# Side-chain substitutions in a minibinder against a bacterial PIN domain

A tyrosine stood out on one helix of the target, a bacterial PIN domain-containing protein, offering both a ring to pack against and a hydroxyl for hydrogen bonding. A two-helix minibinder of 63 residues lay across it. All structures and binding effects described here were computed, not measured.

Target sequence: MSYIVNKIFIDTNILVYALDNRDNDKMNKARNILRKVIYENKPVISTQVINEFYVAATKKLNIDKTLIKTIVHNFKNMEIITSDLQLTENAINISIESQISFWDSLIIAAAEKANCKLIIYEDLNSGQKYQEISLINPFQQEI

Starting binder: MKKELKKAYKKIDKELDKLLEKVAKFAKAEGFSESDVYALEFAVIMAFLYVQVKKAYKEVKKQ

Structure prediction before any mutation:
Amino acid sequence: MSYIVNKIFIDTNILVYALDNRDNDKMNKARNILRKVIYENKPVISTQVINEFYVAATKKLNIDKTLIKTIVHNFKNMEIITSDLQLTENAINISIESQISFWDSLIIAAAEKANCKLIIYEDLNSGQKYQEISLINPFQQEI
Amino acid sequence: MKKELKKAYKKIDKELDKLLEKVAKFAKAEGFSESDVYALEFAVIMAFLYVQVKKAYKEVKKQ
């Protein structure tokens, strides 16, 4: 019997919270969210997410760069959407059509390219739906 | 199949929690900063979890 799994796009902040020792409660919640996504779904990120994660982890959290490199290498097990001109042009179109910020449109464009059903994303616009993709704050709502 | 996968995930969670406990204890004893201990834990989660989930999925699919 075949089991269908949904693709879920993971925003940068979820990954950063998972190793942020400044709020242990939120860190543990982020780790549980990631386990659930990996167990029951297919996680998706983009090269933009990876780049932002590296900067936040090494600059904001002051974590050892070699240790972060090891973590980034293991992101190879997720589906990774590469940023290119076509992705940027799609994001511009989404921004114009939906009248949202370009940066949010980049997230939506990457999720759309991967055929994600859901974006887990911490933002004021949680609960919105763009391009048939739901944006959900996983700290406020179960996924 | 979903029921069998959830059973396997509970076993994976238990094994992962035991591993993380040992890794954190060792890292603290070796003088790792608190931030580096949490990062090491996350590195172990990412390396271990995918391998075990993929393995469990294959085993359940064979049945």

That tyrosine, target Tyr39, was surrounded by binder Tyr9, Ile12 and Asp13 from helix 1 and Leu49 and Val53 from helix 2. Nearby, target Arg31 and Arg35 formed salt bridges with acidic binder residues, while binder Phe42 rested in a hydrophobic pocket. Each variant was built on, and compared with, the best design so far, called the working design.

## L16F and E41L

Together, L16F and E41L were predicted to weaken binding greatly. Binder Leu16, on helix 1, had only grazed target Arg35, whereas Glu41, on helix 2, had formed a salt bridge with target Arg31. The variant could not be placed reliably on the target. Losing the charge pair was a plausible cause, but so was crowding by the new ring, and both substitutions were dropped.

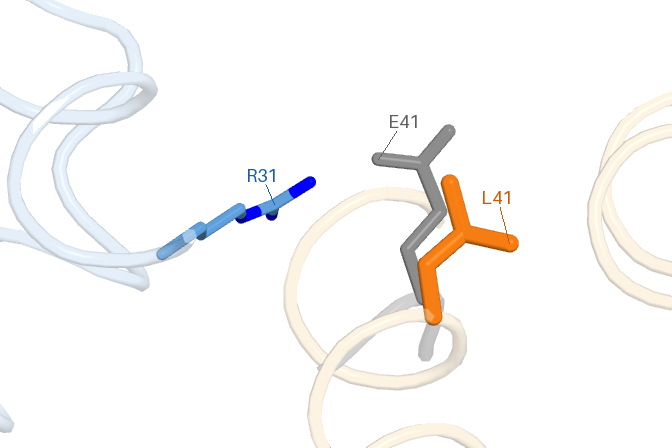
E41L is shown beside target Arg31, with the old side chain in gray, the new one in orange and the target in blue. In every panel, a dashed line is a polar contact in that particular model; only those that persist from model to model count as bonds in the text.

## Y57L

Upon Y57L, the complex was predicted to form about as readily as before. Binder Tyr57, late in helix 2, had brushed target Tyr3, and leucine found no lasting partner. That light contact apparently mattered little, and the working design stayed unchanged.

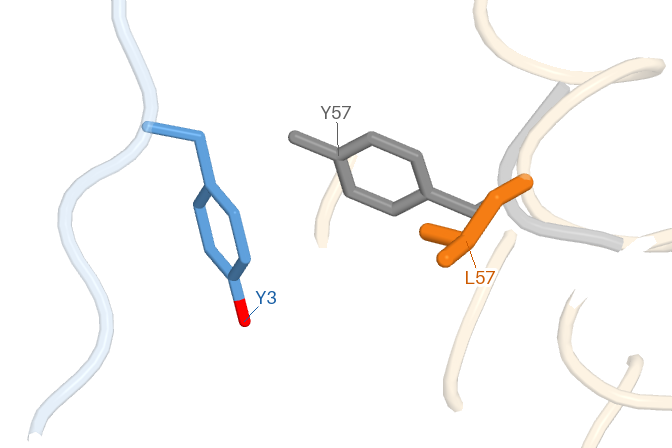
Y57L is shown with target Tyr3.

## D36K

When D36K was applied, modelled binding persisted at about the same strength. Binder Asp36, early in helix 2, had hydrogen-bonded to the backbone of target Asp64 and leaned on target Leu67. Lysine lost the bond and only skimmed that leucine. Such a bond may be worth little when water can replace it. Aspartate was retained.

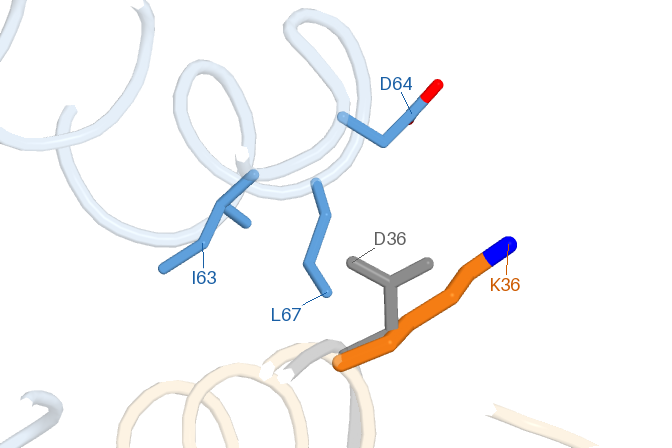
D36K is shown with target Ile63, Asp64 and Leu67.

## E34D and V53E

E34D and V53E left the binder's predicted hold far looser. At opposite ends of helix 2, binder Glu34 had scarcely reached target Asn21, while binder Val53 had rested against target Tyr39. No dependable arrangement of the complex emerged afterward. Placing a charge in a nonpolar contact can be costly because the charge must shed water, although this pair did not isolate that effect. Neither change was kept.

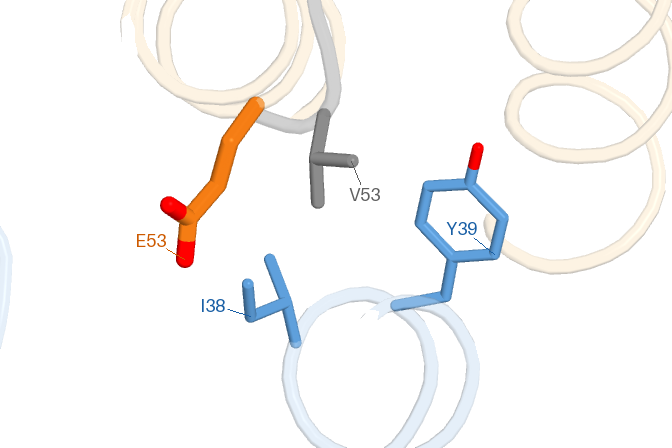
V53E is shown with target Ile38 and Tyr39.

## L16I and E34D

For L16I with E34D, the computed verdict was a roughly equivalent binder. Binder positions 16 and 34 kept their glancing contacts with target Arg35 and Asn21, respectively. The pair was not adopted, but tolerance of E34D here pointed to V53E as the likelier problem in the preceding variant.

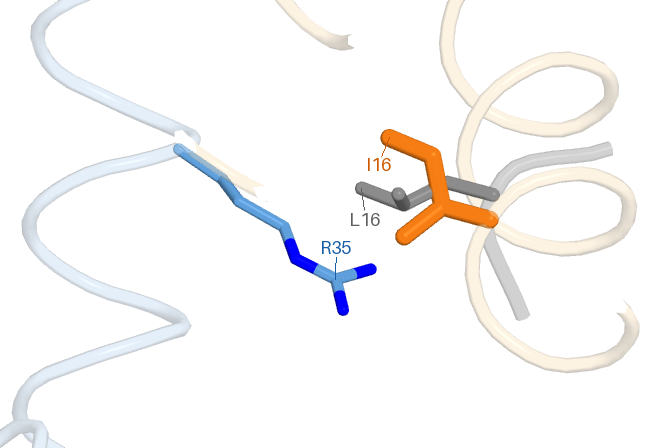
L16I is shown with target Arg35.

## Y38F and Y57R

With Y38F and Y57R in place, predicted binding was about the same as for the working design. On helix 2, binder Phe38 preserved the tyrosine's packing against target Asn21 and Met27 and its backbone hydrogen bond to target Arg31, suggesting that the hydroxyl was dispensable. Binder Arg57 hydrogen-bonded to the backbone of target Ile38 and Tyr39, and binder Met1 settled against target Glu40. These additions brought no clear net benefit, and the variant was set aside.

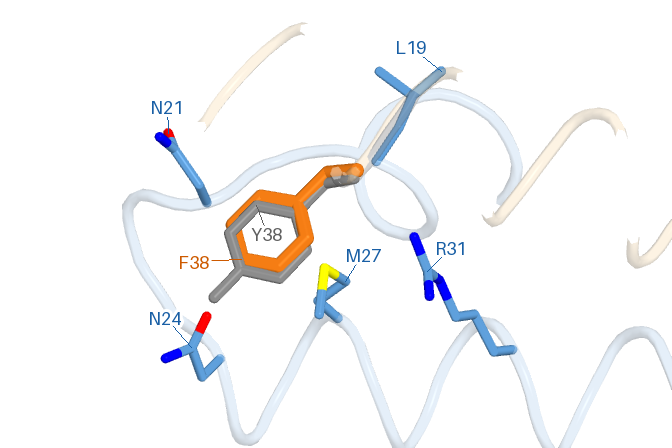
Y38F is shown with target Leu19, Asn21, Asn24, Met27 and Arg31.

## F42Y

F42Y was predicted to weaken binding. Binder Phe42, on helix 2, had nestled among target Ala18, Leu19, Leu34, Phe53 and Ile71. Tyrosine gained a hydrogen bond to the backbone of target Leu15 but lost target Phe53, and binder Met46 parted from target Phe75. The hydroxyl probably disturbed more packing in this oily pocket than its bond repaid, and phenylalanine stayed.

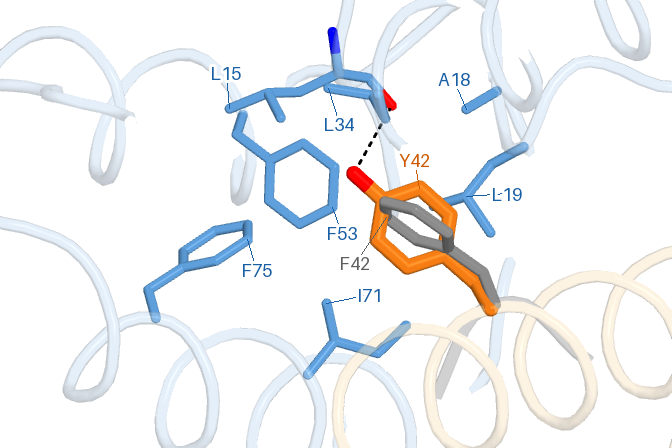
F42Y is shown with target Leu15, Ala18, Leu19, Leu34, Phe53, Ile71 and Phe75.

## L40F

Upon L40F, the modelled complex formed about as readily. Binder Leu40, on helix 2, had lain just within reach of target Leu67, and phenylalanine did no more. Extra bulk seemed to find nothing to fill at this edge, and leucine remained.

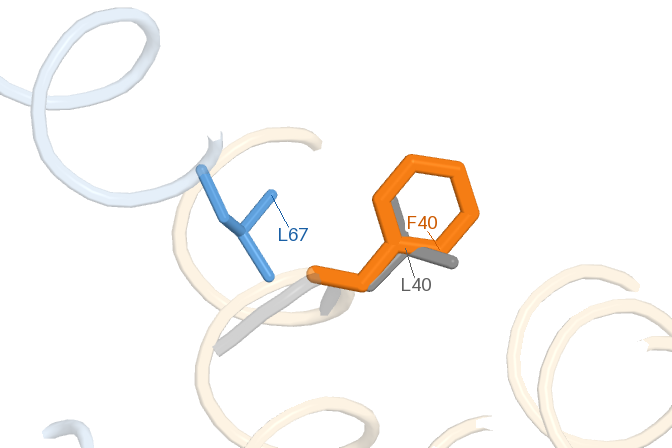
L40F is shown with target Leu67.

## M46L

When M46L was applied, predicted binding strengthened. Binder Met46, midway along helix 2, had pressed against target Phe75; leucine kept that contact and added target Asn74. Leucine is shorter, branched and less flexible, so it may have fitted this surface more snugly while giving up less freedom on binding. M46L entered the working design.

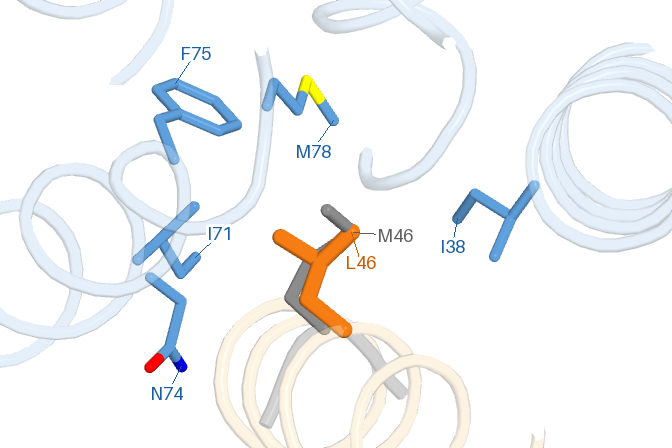
M46L is shown with target Ile38, Ile71, Asn74, Phe75 and Met78.

## I45A and Y57L

I45A and Y57L left the expected hold much as it was. On helix 2 of the working design, Ile45 had lain against target Arg31 and Tyr57 against target Tyr3. Neither replacement kept a persistent contact. Binder Ser35 also lost a hydrogen bond to target Asn21, and binder Phe42 lost touch with target Phe53. The contacts did not explain why these losses cost so little. The pair was not carried forward.

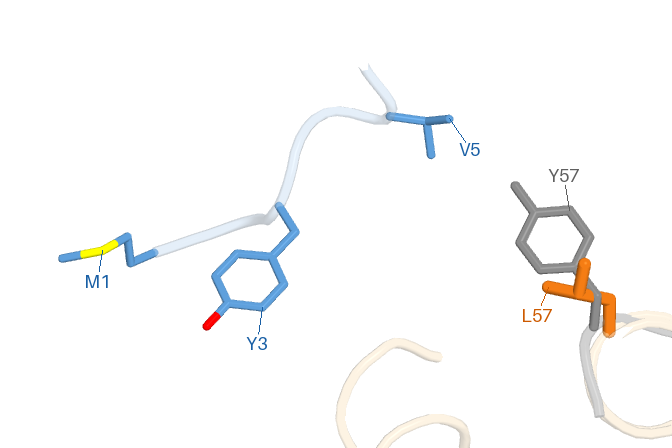
Y57L is shown with target Met1, Tyr3 and Val5.

## D17N

For D17N, the prediction was an essentially equivalent binder. Binder Asp17, on helix 1, had formed a salt bridge with target Arg35, which neutral asparagine merely brushed. Binder Asp13 also paired with that arginine and perhaps made this bridge redundant. The working design kept Asp17.

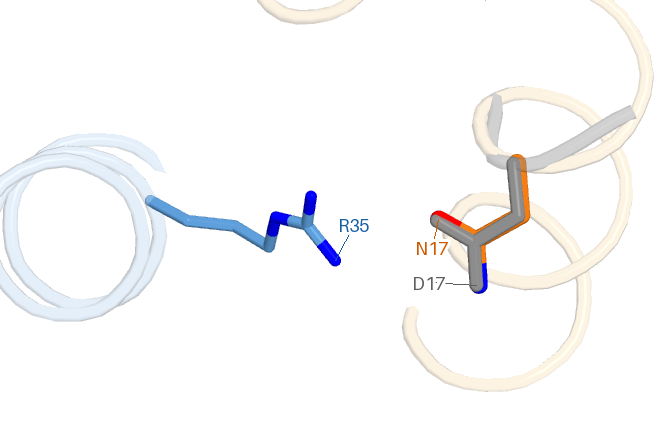
D17N is shown with target Arg35.

## D36N and Y57K

With D36N and Y57K in place, computed binding was stronger. Binder Asn36 preserved the hydrogen bond to the backbone of target Asp64 and the packing against target Leu67. Binder position 57 exchanged its contact with target Tyr3 for a light touch on target Ile38 and Tyr39. Elsewhere, binder Glu34 and Tyr38 gained packing against target Asn21 and Asp20, respectively, and binder Ser35 hydrogen-bonded to the backbone of target Leu61.

Removing a negative charge near target Asp64 while keeping the hydrogen bond, which D36K had lost, may have helped. Neither substitution was tested alone, however, and both joined the working design.

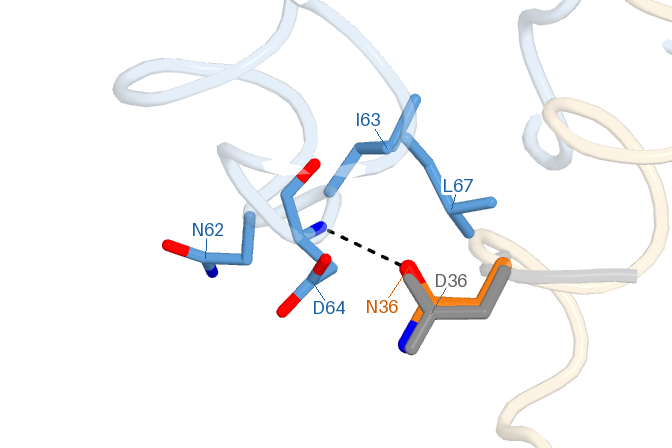
D36N is shown with target Asn62, Ile63, Asp64 and Leu67.

## D13Y and L46I

D13Y and L46I were predicted to weaken binding sharply. Tyrosine at binder position 13 still lay against target Arg35 and Tyr39, but lacked the aspartate's salt bridge to the former and hydrogen bond to the latter. Binder Ile46, branching closer to the backbone than leucine, kept target Asn74 but lost Phe75. Binder Glu34 and Tyr38 also shed contacts, although binder Ala43 gained target Ile71. Either the missing polar bonds or the altered packing could have been responsible, and the pair was discarded.

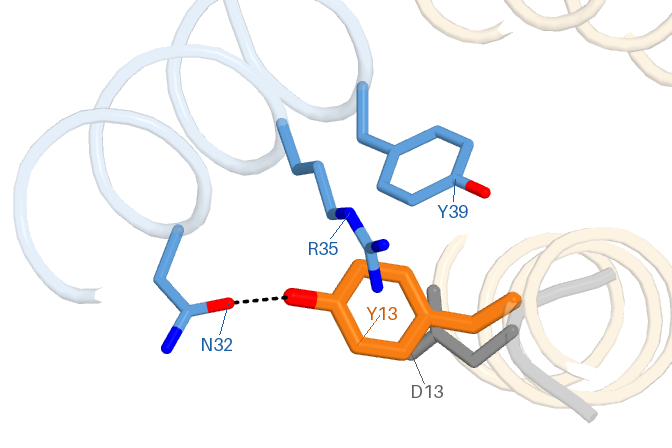
D13Y is shown with target Asn32, Arg35 and Tyr39.

## E34S and F42W

Upon E34S and F42W, the complex was expected to form far less readily. Binder Ser34 only grazed target Asn21, where glutamate had packed. Binder Trp42 stayed in the pocket but, like tyrosine earlier, lost target Phe53. Binder Asp17, Ser35 and Tyr38 also lost their respective interactions with target Arg35, Leu61 and Leu19. An oversized ring may have shifted the binder, though a contribution from the serine could not be excluded. Neither was kept.

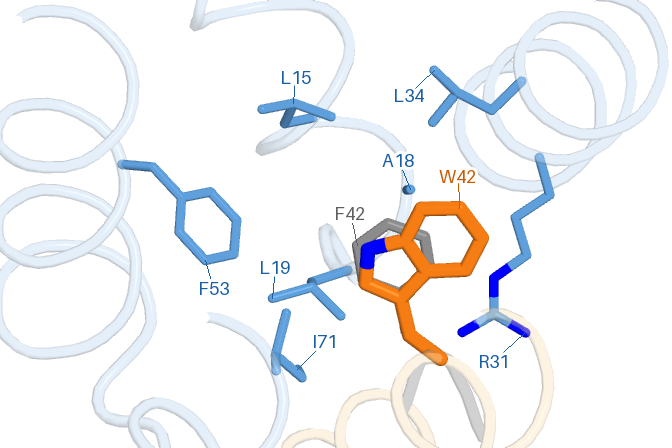
F42W is shown with target Leu15, Ala18, Leu19, Arg31, Leu34, Phe53 and Ile71.

## I45F and Y50F

When I45F and Y50F were applied, modelled binding strengthened. Binder Phe45 spanned target Arg31 and Arg35, whereas isoleucine had reached only the former. Farther along helix 2, binder Tyr50 had rested on target Asn77; phenylalanine also covered target Ile38, Pro43 and Met78, as tyrosine had in the starting design. Binder Phe42 gained target Arg31 and binder Val53 gained target Ile38, while binder Asp17 lost its salt bridge and binder Glu34 and Tyr38 lost some packing.

Aromatic rings lie well against arginine, and removing a hydroxyl can suit a mostly nonpolar patch, so either change might have helped. Both were carried forward.

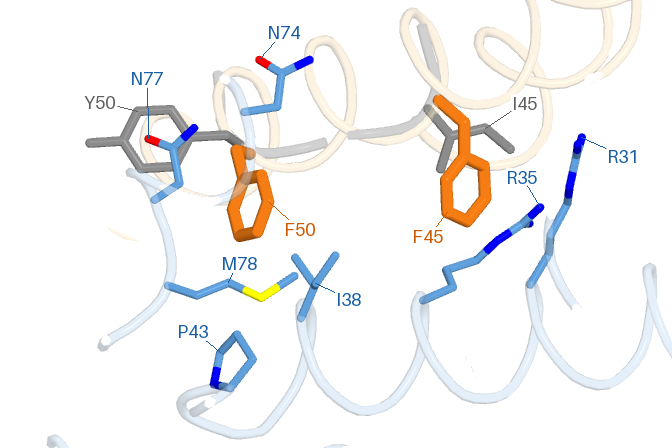
Y50F and I45F are shown with target Arg31, Arg35, Ile38, Pro43, Asn74, Asn77 and Met78.

## S35G

S35G left the predicted hold about as it was. Binder Ser35, near the start of helix 2, had hydrogen-bonded to the backbone of target Leu61. Glycine only skimmed target Asn21 and Ile63, while binder Tyr38 gained a possibly compensating hydrogen bond to target Asn24. Serine was retained.

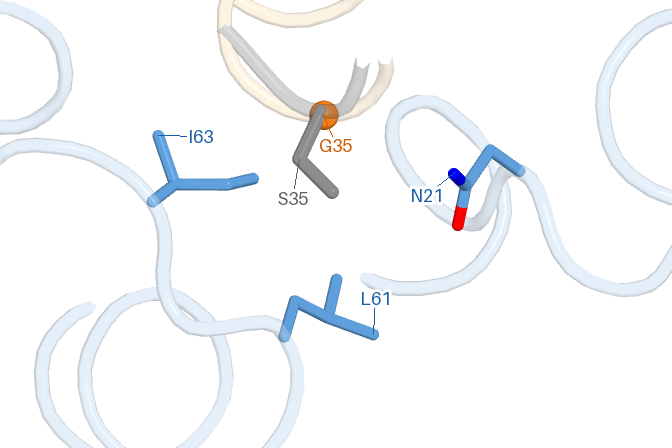
S35G is shown with target Asn21, Leu61 and Ile63.

## The final design and what the target favored

The best design overall carried D36N, I45F, M46L, Y50F and Y57K. It was predicted to bind far better than the starting design, with a confidently modelled interface.

Final binder: MKKELKKAYKKIDKELDKLLEKVAKFAKAEGFSESNVYALEFAVFLAFLFVQVKKAKKEVKKQ

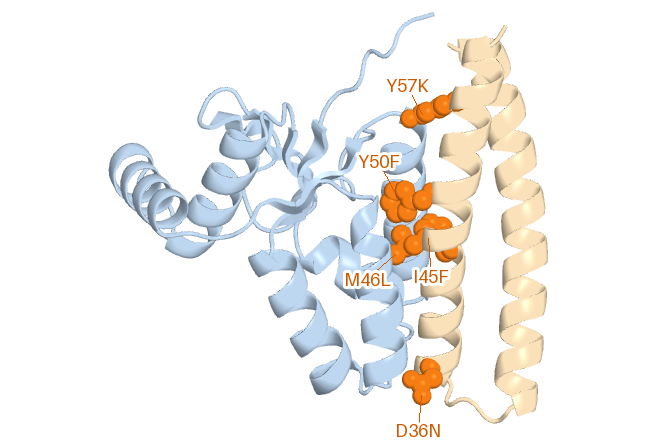
The final complex is shown with the target in pale blue, the binder in pale orange and the side chains that differ from the start as orange spheres.

The predictions favored a closely fitted hydrophobic face on binder helix 2: Phe42 in the pocket around target Leu19 and Leu34, Leu46 against target Asn74 and Phe75, and Leu49 and Val53 beside target Ile38 and Tyr39. Binder Phe45 and Phe50 were favored as a pair, as were Asn36 and Lys57. Alongside that face, the preferred designs kept acidic binder Asp13 and Glu41 opposite target Arg35 and Arg31.

The predictions disfavored a hydroxyl on the ring at binder position 42. Tryptophan there, isoleucine at 46, glutamate at 53 and loss of the acid at 13 or 41 also looked worth avoiding, although each appeared only alongside another substitution. Binder positions 17, 35, 38 and 40 tolerated the changes tried, and added hydrogen bonds did not reliably improve predicted binding.